# Reshaping an antibody against a putative pre-16S rRNA nuclease

The target was a putative pre-16S rRNA nuclease from Aquificota bacteria, or possibly one domain of it. The site combined a stretch of loop and strand near its N-terminus with helices from its C-terminal part. The binder was an antibody Fv, made of heavy and light variable domains.

Target sequence: MSRILGLDIGLKRIGVAVSDPFGVTATPLEFILNDEKVFEKINDLIKNYKISKIVIGLPLTLKGEEGEQARYTKEFVENLKNHIPQDIEIIFVDERFTSSLAEKTLLQTKKKNKKEKIDSLSAVFILQTYLDRLSFSNEATNYSY

Starting design: VH: QVQLVQSGAEVKKPGSSVKVSCKASGYTFTNYAMHWVRQAPGQGLEWIGYIDPKDGTTEYNQKFKDKATITADESTNTAYMELSSLRSEDTAVYYCARFLAPSYYWGQGTLVTVSS VL: DIQMTQSPSTLSASVGDRVTITCSASSSQITVHWYQQKPGKAPKLLIYTIFMLASGVPARFSGSGSGTEFTLTISSLQPDDFATYYCHQSFDIPPTFGQGTKVEVK

Computed backbone of the complex, before any changes:
Amino acid sequence: MSRILGLDIGLKRIGVAVSDPFGVTATPLEFILNDEKVFEKINDLIKNYKISKIVIGLPLTLKGEEGEQARYTKEFVENLKNHIPQDIEIIFVDERFTSSLAEKTLLQTKKKNKKEKIDSLSAVFILQTYLDRLSFSNEATNYSY
Amino acid sequence: QVQLVQSGAEVKKPGSSVKVSCKASGYTFTNYAMHWVRQAPGQGLEWIGYIDPKDGTTEYNQKFKDKATITADESTNTAYMELSSLRSEDTAVYYCARFLAPSYYWGQGTLVTVSS
Amino acid sequence: DIQMTQSPSTLSASVGDRVTITCSASSSQITVHWYQQKPGKAPKLLIYTIFMLASGVPARFSGSGSGTEFTLTISSLQPDDFATYYCHQSFDIPPTFGQGTKVEVK
């Protein structure tokens, strides 16, 4: 049973989430340090959870343009591809949220959780957004389109 | 609109079996797993297992692997759960459910009463 | 199996109260969902993935938590909110539920 990994790429820390066995909901994992062992640690996650797909947040500007953060994320991913199995699919998720309520919920959740686990809440949001869109697309494709 | 409609209440004797049905409508049956959950009177919820209707793959809670058999018939969009060797502690409401965020859908529940 | 323990088991409250229900897990690295159930009805999803509001659920419901401790909050209790609430983990098989918290009229 394969799972989907969600990553929130930061300069010092990488938020980590993984899908449940059913591919419906996201679970936070401990963040990993963005240091010289980062790709080794990501490979460990791929192996331990039998990851087949990695979903990564892309922090675009409100105009949809690639700022410094988005460019860093893309550079990180290009290096990551050289260090993981080639059959792992990598997908970017646009971090510009489609719902004000979801965005406010995430911000309030971050305020309530001041400990290290806060770093992975954004990864949970990124992965859950992707999983929700997959579910909606499957329903729409089979009945409407 | 998504609907899960279950078969009616059953009264059974100890040692017998029962087969509960769950007919799905309003979505493509084979695209989503069907889960079974039970709730004994005055108690909480227990997950029994699921089936992927596309290929018949099942997974069971170890507690129920010798009790429950989950099947699906894609020609009728219906999932089934058979409970064998019924005992009084199997008395519960049994739910089928489609666990799909952001909206979960549940059947109305089927009361199975095992009187001894 | 991951055990989910809710607190309190029963809670007496009045309309307008802020209600908080907690769920403690026997293991970390889980995700938690919250359900509302009324007598004779199937459970209804309120919150999924710790903090995500389910379709059609009022904004007075919110979820939070991390590690082994998770919380459902109702910011201002309404008459429709008197019910039993369950937490649920789905990260590990078998998925497991808390024992329930009954919210009743004071």

All structures and outcomes here were computed predictions, and none was tested in an experiment. Residues are numbered sequentially along each chain, without an antibody numbering scheme. Each mutant was built on the running best, initially the starting design.

## 1. Heavy Y50M and light I30K

The mutant carrying heavy Y50M and light I30K was predicted to bind about as tightly as the running best. In CDR-H2, methionine took over the tyrosine's packing against target Phe22, suggesting that this contact did not require a ring.

In CDR-L1, light Ile30 had only grazed target Thr27 and Pro28. Lysine reached target Leu29, but light Gln29 lost its contact with that same residue. Neither substitution was kept.

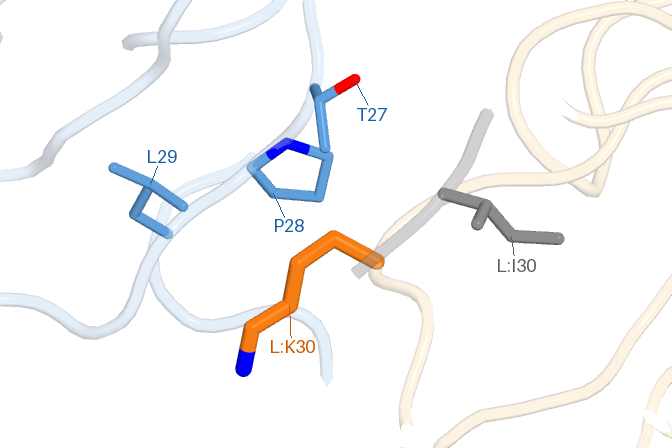
Light I30K near target Thr27, Pro28 and Leu29, with the old side chain in gray, the new one in orange and target residues in blue. The close-ups each come from a single predicted structure, whose polar contacts are dashed; the text counts only contacts that most of the models share.

## 2. Light T31V, T49I and F91Y

Under light T31V, T49I and F91Y, predicted affinity fell sharply. Light Thr31 had hydrogen-bonded to the backbone of target Ala26, and light Thr49 to target Gln128, while light Phe91 lay against target Val18, Thr27 and Tyr49.

The mutant could not be placed reliably, leaving its contacts unknown. Valine and isoleucine lack threonine's hydroxyl, so lost hydrogen bonds were a plausible cause, though no substitution could be singled out. All were dropped.

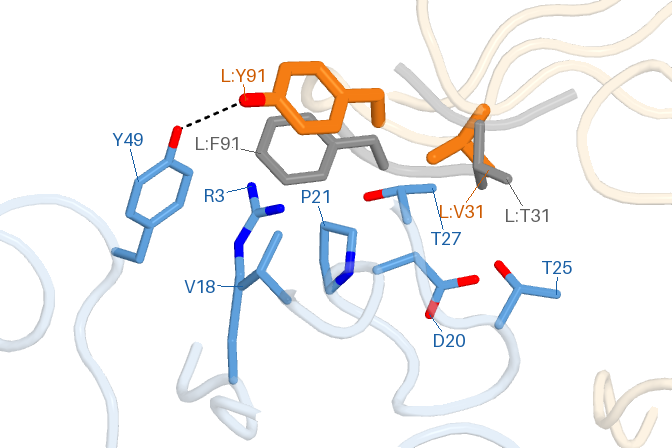
Light F91Y and T31V with target residues including Val18, Thr25, Thr27 and Tyr49.

## 3. Light T31H

For modelled binding, light T31H alone was strongly detrimental. This CDR-L1 threonine had fitted against target Ala26 and Thr27, close enough to bond to the strand's backbone. Histidine yielded no trustworthy arrangement of the complex. It can form hydrogen bonds too, so the likely problem was the size or geometry of its ring. Threonine stayed.

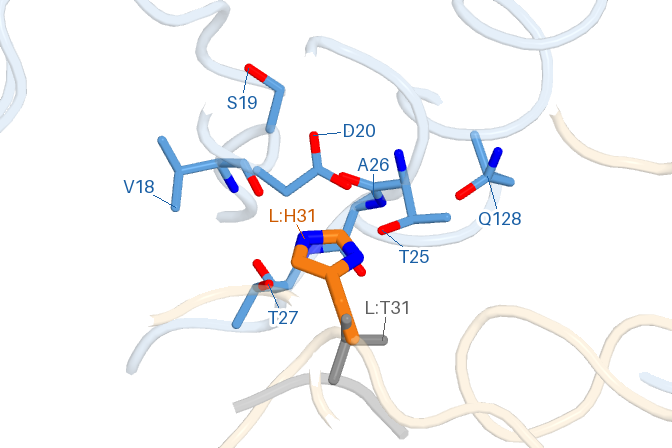
Light T31H, overlaid on the earlier design's pose, near target Thr25, Ala26, Thr27 and Gln128.

## 4. Heavy L100P and light I30V

With heavy L100P and light I30V, computed affinity came out ahead of the running best. In CDR-H3, heavy Leu100 had rested on target Ser135, whereas proline only brushed target Val24 and Thr25. Light Val30 remained as marginal to the interface as the isoleucine had been.

The gains appeared nearby: heavy Pro102 met target Asp132, and light Gln29 hydrogen-bonded to target Tyr49. Proline restricts the backbone and may have favorably reshaped its loop, but its effect was not isolated. Both substitutions were carried forward.

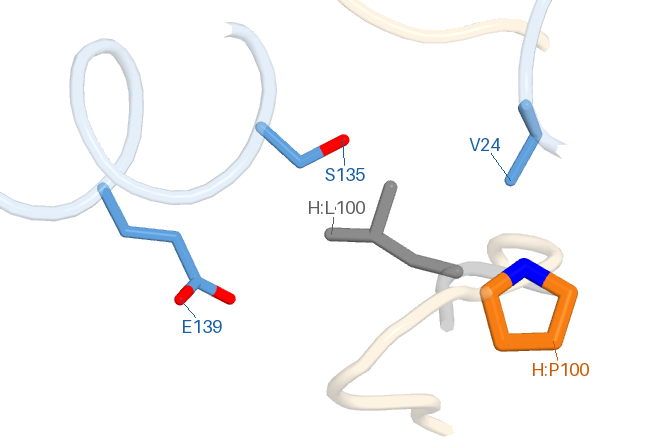
Heavy L100P with target Val24, Ser135 and Glu139.

## 5. Heavy Y50F with light M52W and S90A

The takeaway for heavy Y50F with light M52W and S90A was that predicted binding deteriorated badly. Heavy Phe50 preserved contacts with target Met1 and Phe22. In CDR-L2, light Met52 had touched target Phe125, and tryptophan added target Ala102 and Val124.

However, light Ala90 could not make serine's hydrogen bond to target Thr25. Light Gln29 also let go of target Leu29 and Tyr49, and light Thr31 stopped packing against target Ala26. The bulky tryptophan may have displaced the neighboring loop, although the causes could not be separated. The set was discarded.

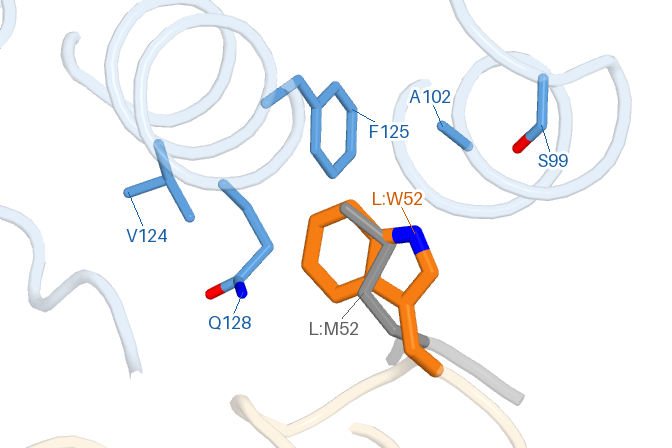
Light M52W with target Ser99, Ala102, Val124, Phe125 and Gln128.

## 6. Light P95W

Given light P95W, the binder was expected to bind the target more readily. In CDR-L3, proline had touched target Phe22, yet tryptophan made no consistent target contact in this model.

Instead, heavy Ala33 and Asp52 closed on target Phe22 as heavy His35 left it, and light Met52 reached target Ala102. Heavy-chain contacts with target Met1 and the Ser135 backbone were lost. These exchanges did not clearly explain the gain, though tryptophan may have acted by rearranging its neighbors. This mutant became the running best.

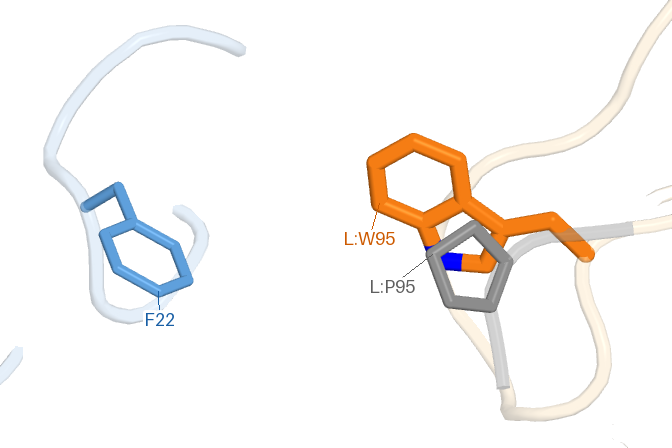
Light P95W beside target Phe22.

## 7. Light F91A

The light F91A complex was modelled to hold together about as tightly as the running best. At this stage light Phe91 packed only against target Thr27, and alanine retained that contact. Light Gln29 also gained a hydrogen bond to the backbone of target Glu30. The ring seemed dispensable here, but removing it brought no advantage, so it stayed.

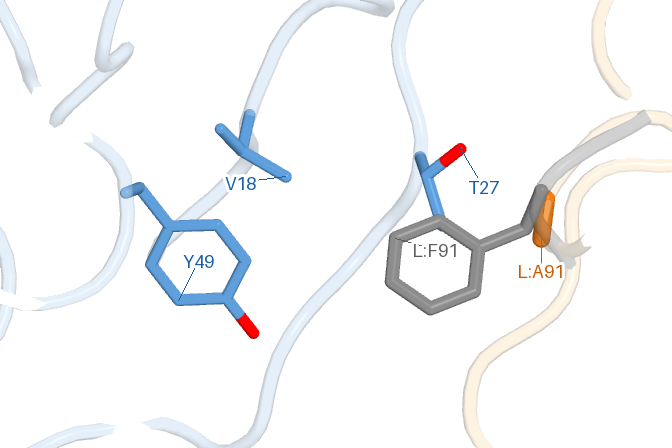
Light F91A with target Val18, Thr27 and Tyr49.

## 8. Heavy A33D, Y50F and D52P

Under heavy A33D, Y50F and D52P, computed affinity moved downward. All three original residues had packed against target Phe22. Heavy Phe50 still did, but Asp33 scarcely reached it and Pro52 had no lasting target contact.

Gains elsewhere, including a salt bridge from light Asp92 to target Arg3, did not compensate. Thinner packing and a carboxylate beside the target's hydrophobic ring were plausible costs. Nothing was kept.

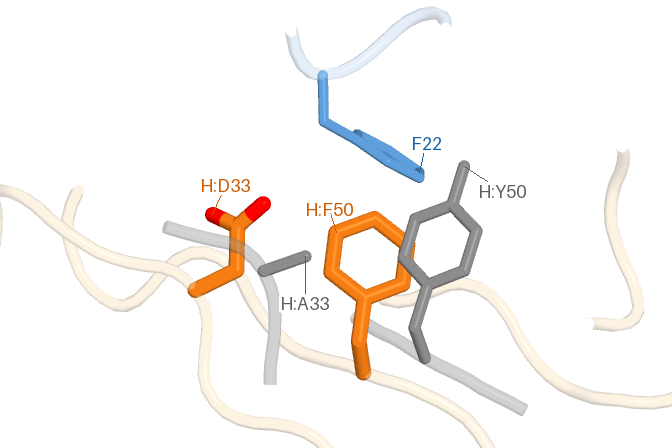
Heavy Y50F and A33D around target Phe22.

## 9. Heavy A101G and light Q29K

For predicted binding, heavy A101G with light Q29K was roughly neutral. Heavy Ala101 had merely skimmed the target, and glycine likewise only brushed target Val24 and Asp132. At light position 29, lysine traded glutamine's packing against target Leu29 for a hydrogen bond to target Tyr49, perhaps an even exchange. The running best stood.

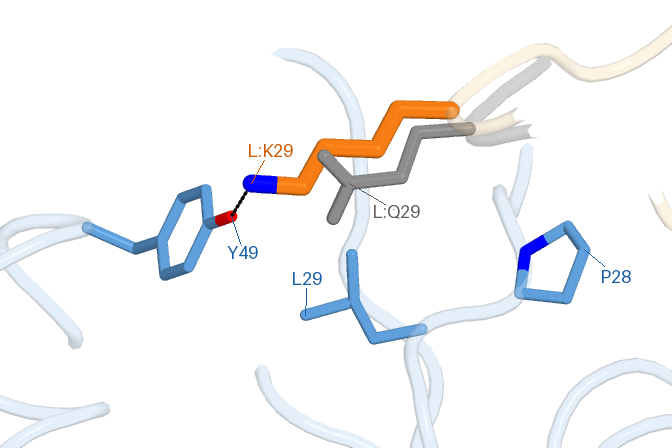
Light Q29K with target Pro28, Leu29 and Tyr49.

## 10. Heavy Y32H, A33Y and A101G

Set against the running best, the heavy Y32H, A33Y and A101G mutant came out ahead in predicted affinity. In CDR-H1, Tyr33 covered target Met1 as well as Phe22, where alanine had reached only Phe22. Heavy His32 and Gly101, like their predecessors, made only glancing contacts.

Heavy His35 returned to target Phe22 as heavy Asp52 withdrew. Heavy Asn31 bonded to the backbone of target Asn138, and heavy Pro102 settled against target Asp132. An aromatic ring on a hydrophobic patch offered an appealing explanation, but credit belonged to the trio, and all were carried forward.

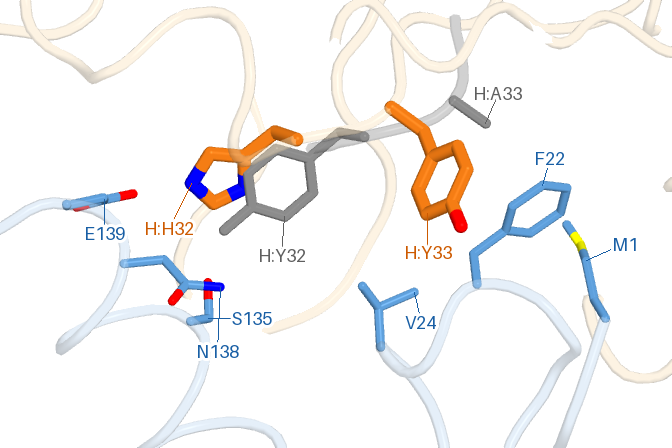
Heavy Y32H and A33Y with target residues including Met1, Phe22, Ser135 and Asn138.

## 11. Heavy P102S with light Q29V and F91R

For heavy P102S with light Q29V and F91R, the takeaway was a severe deterioration in modelled binding. Heavy Pro102 had leaned on target Asp132 and Phe136, and light Gln29 had hydrogen-bonded to target Tyr49. Light Phe91 had lain across target Val18, Thr27 and Tyr49, its backbone bonded to target Arg3.

No dependable structure emerged for the mutant complex. Valine could not have supplied glutamine's hydrogen bond, and arginine may have been repelled by target Arg3, but the cause remained uncertain. All three were dropped.

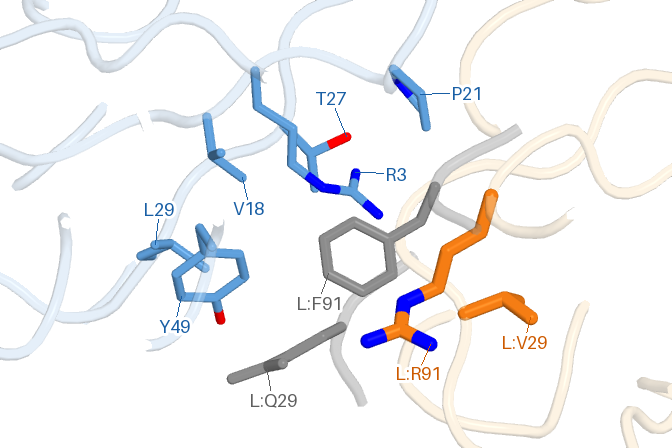
Light F91R and Q29V with target residues including Arg3, Val18, Leu29 and Tyr49.

## 12. Heavy D52N with light Q29K and S90L

Carrying heavy D52N with light Q29K and S90L, the binder was predicted to bind much as before. Heavy Asn52 hydrogen-bonded to target Asn142, where aspartate had lacked a stable partner. Light Lys29 kept glutamine's contacts, and light Leu90 replaced the hydrogen bond to target Thr25 with packing.

The antibody shifted on the target, and heavy Arg98 lost its salt bridge to target Glu139. Gains and losses apparently balanced, and the mutant was set aside.

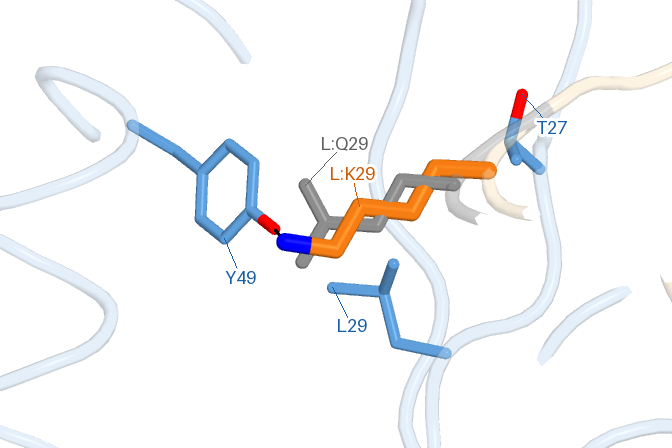
Light Q29K with target Thr27, Leu29 and Tyr49.

## 13. Heavy P102N with light T31S and S90L

The mutant combining heavy P102N with light T31S and S90L was computed to bind about as tightly as the running best. Heavy Asn102 gave up proline's packing against target Asp132 and Phe136, while light Leu90 exchanged a hydrogen bond for packing against target Val24 and Thr25.

Light Ser31 preserved the bond to the target's Ala26 backbone and added one to Thr25. Alongside the valine and histidine mutants, this suggested that the position suited a small side chain with a hydroxyl. None of the three was adopted.

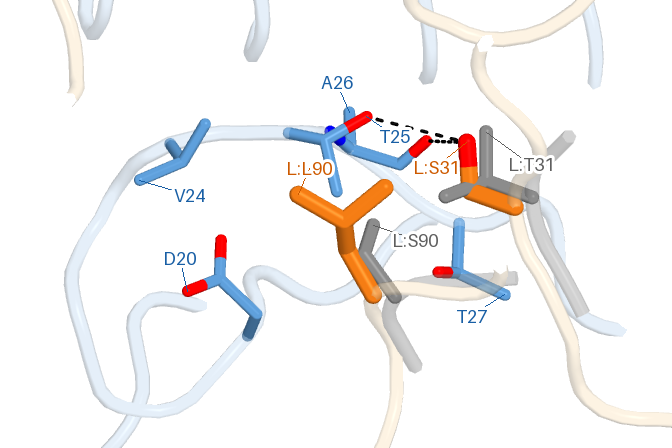
Light T31S and S90L with target Asp20, Val24, Thr25, Ala26 and Thr27.

## 14. Light S90L

Under light S90L alone, expected affinity hardly moved. Leucine rested against target Thr25 without serine's hydrogen bond, but light Thr49 formed a new bond to that residue, possibly compensating. Heavy Tyr104 gained contact with target Val24, while light-chain packing against target Leu106 and Asp132 lapsed. Serine was retained.

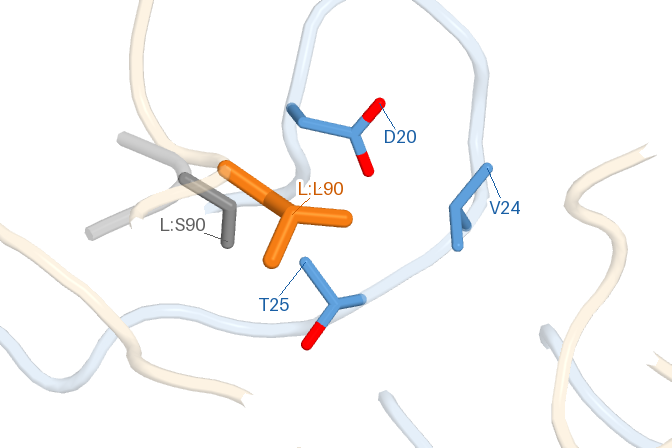
Light S90L with target Asp20, Val24 and Thr25.

## 15. Heavy Y50K and light F51S

For predicted binding, heavy Y50K with light F51S was highly detrimental. In CDR-L2, light Phe51 had nestled among target Thr105, Leu106, Leu121, Val124 and Phe125. Small, polar serine hardly reached this largely hydrophobic helical surface.

Heavy Lys50 maintained tyrosine's contact with target Phe22, although heavy Tyr33 lost target Met1. Uncovering the helical patch seemed the likelier cause, but the added charge could have contributed. Both substitutions were rejected.

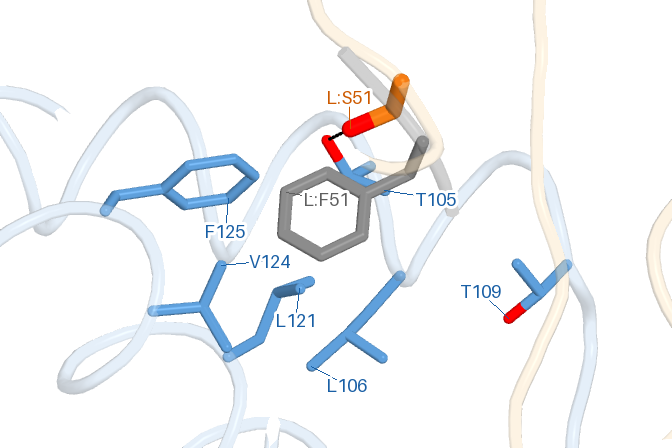
Light F51S with target Thr105, Leu106, Thr109, Leu121, Val124 and Phe125.

## 16. Heavy P102N and light Q29K

With heavy P102N and light Q29K, modelled affinity came out about even with the running best. Heavy Asn102 lost proline's contact with target Phe136 but stayed against target Asp132, adding a hydrogen bond from its own backbone. Light Lys29, long and polar-tipped like glutamine, still touched target Leu29 and bonded to target Tyr49. Neither was kept.

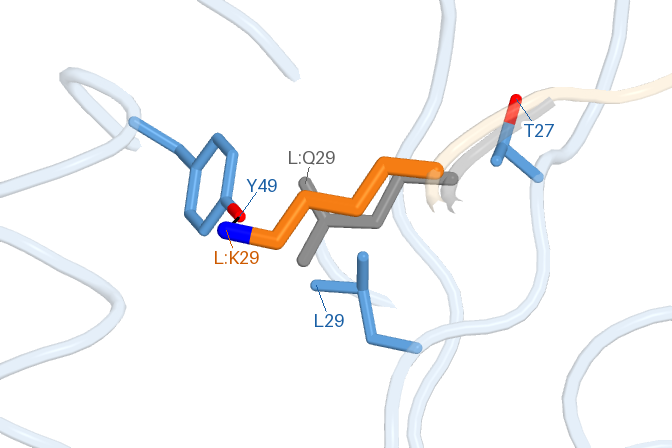
Light Q29K beside target Thr27, Leu29 and Tyr49.

## The best design

Mutant 10 was the overall best, with far better predicted binding than the start and a confidently modelled interface. It carried heavy Y32H, A33Y, L100P and A101G, plus light I30V and P95W.

Final sequence: VH: QVQLVQSGAEVKKPGSSVKVSCKASGYTFTNHYMHWVRQAPGQGLEWIGYIDPKDGTTEYNQKFKDKATITADESTNTAYMELSSLRSEDTAVYYCARFPGPSYYWGQGTLVTVSS VL: DIQMTQSPSTLSASVGDRVTITCSASSSQVTVHWYQQKPGKAPKLLIYTIFMLASGVPARFSGSGSGTEFTLTISSLQPDDFATYYCHQSFDIPWTFGQGTKVEVK

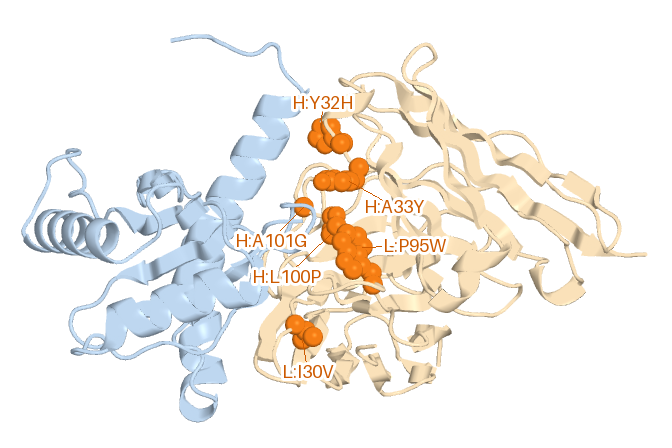
The final complex, with the target in pale blue, the binder in pale orange and side chains that differ from the start as orange spheres.

## What this target wanted from a binder

The predictions favored aromatic cover on two hydrophobic patches. Target Phe22 ended up surrounded by heavy Tyr33, His35 and Tyr50 and light Ile93 and Trp95, the last being the only substitution that helped when made alone. The helical patch around target Leu121, Val124 and Phe125 held light Phe51.

Along the target's Ala26 backbone, the models favored a small hydroxyl-bearing residue at light position 31, threonine or apparently serine. Other polar links joined light Thr49 to target Gln128, light Tyr48 to target Asp132, light Asp92 to target Arg3 and heavy Arg98 to target Glu139, though their individual worth was not established. There was latitude for lysine at light 29, leucine at light 90, asparagine at heavy 102 and, in an earlier background, alanine at light 91.

The clearest thing to avoid was a bulky histidine at light 31. Less directly, because these changes came in groups, the predictions argued against stripping the hydroxyls from light 31 and 49, shrinking light Phe51, enlarging light Met52, or placing charge at heavy 33, heavy 50 or light 91.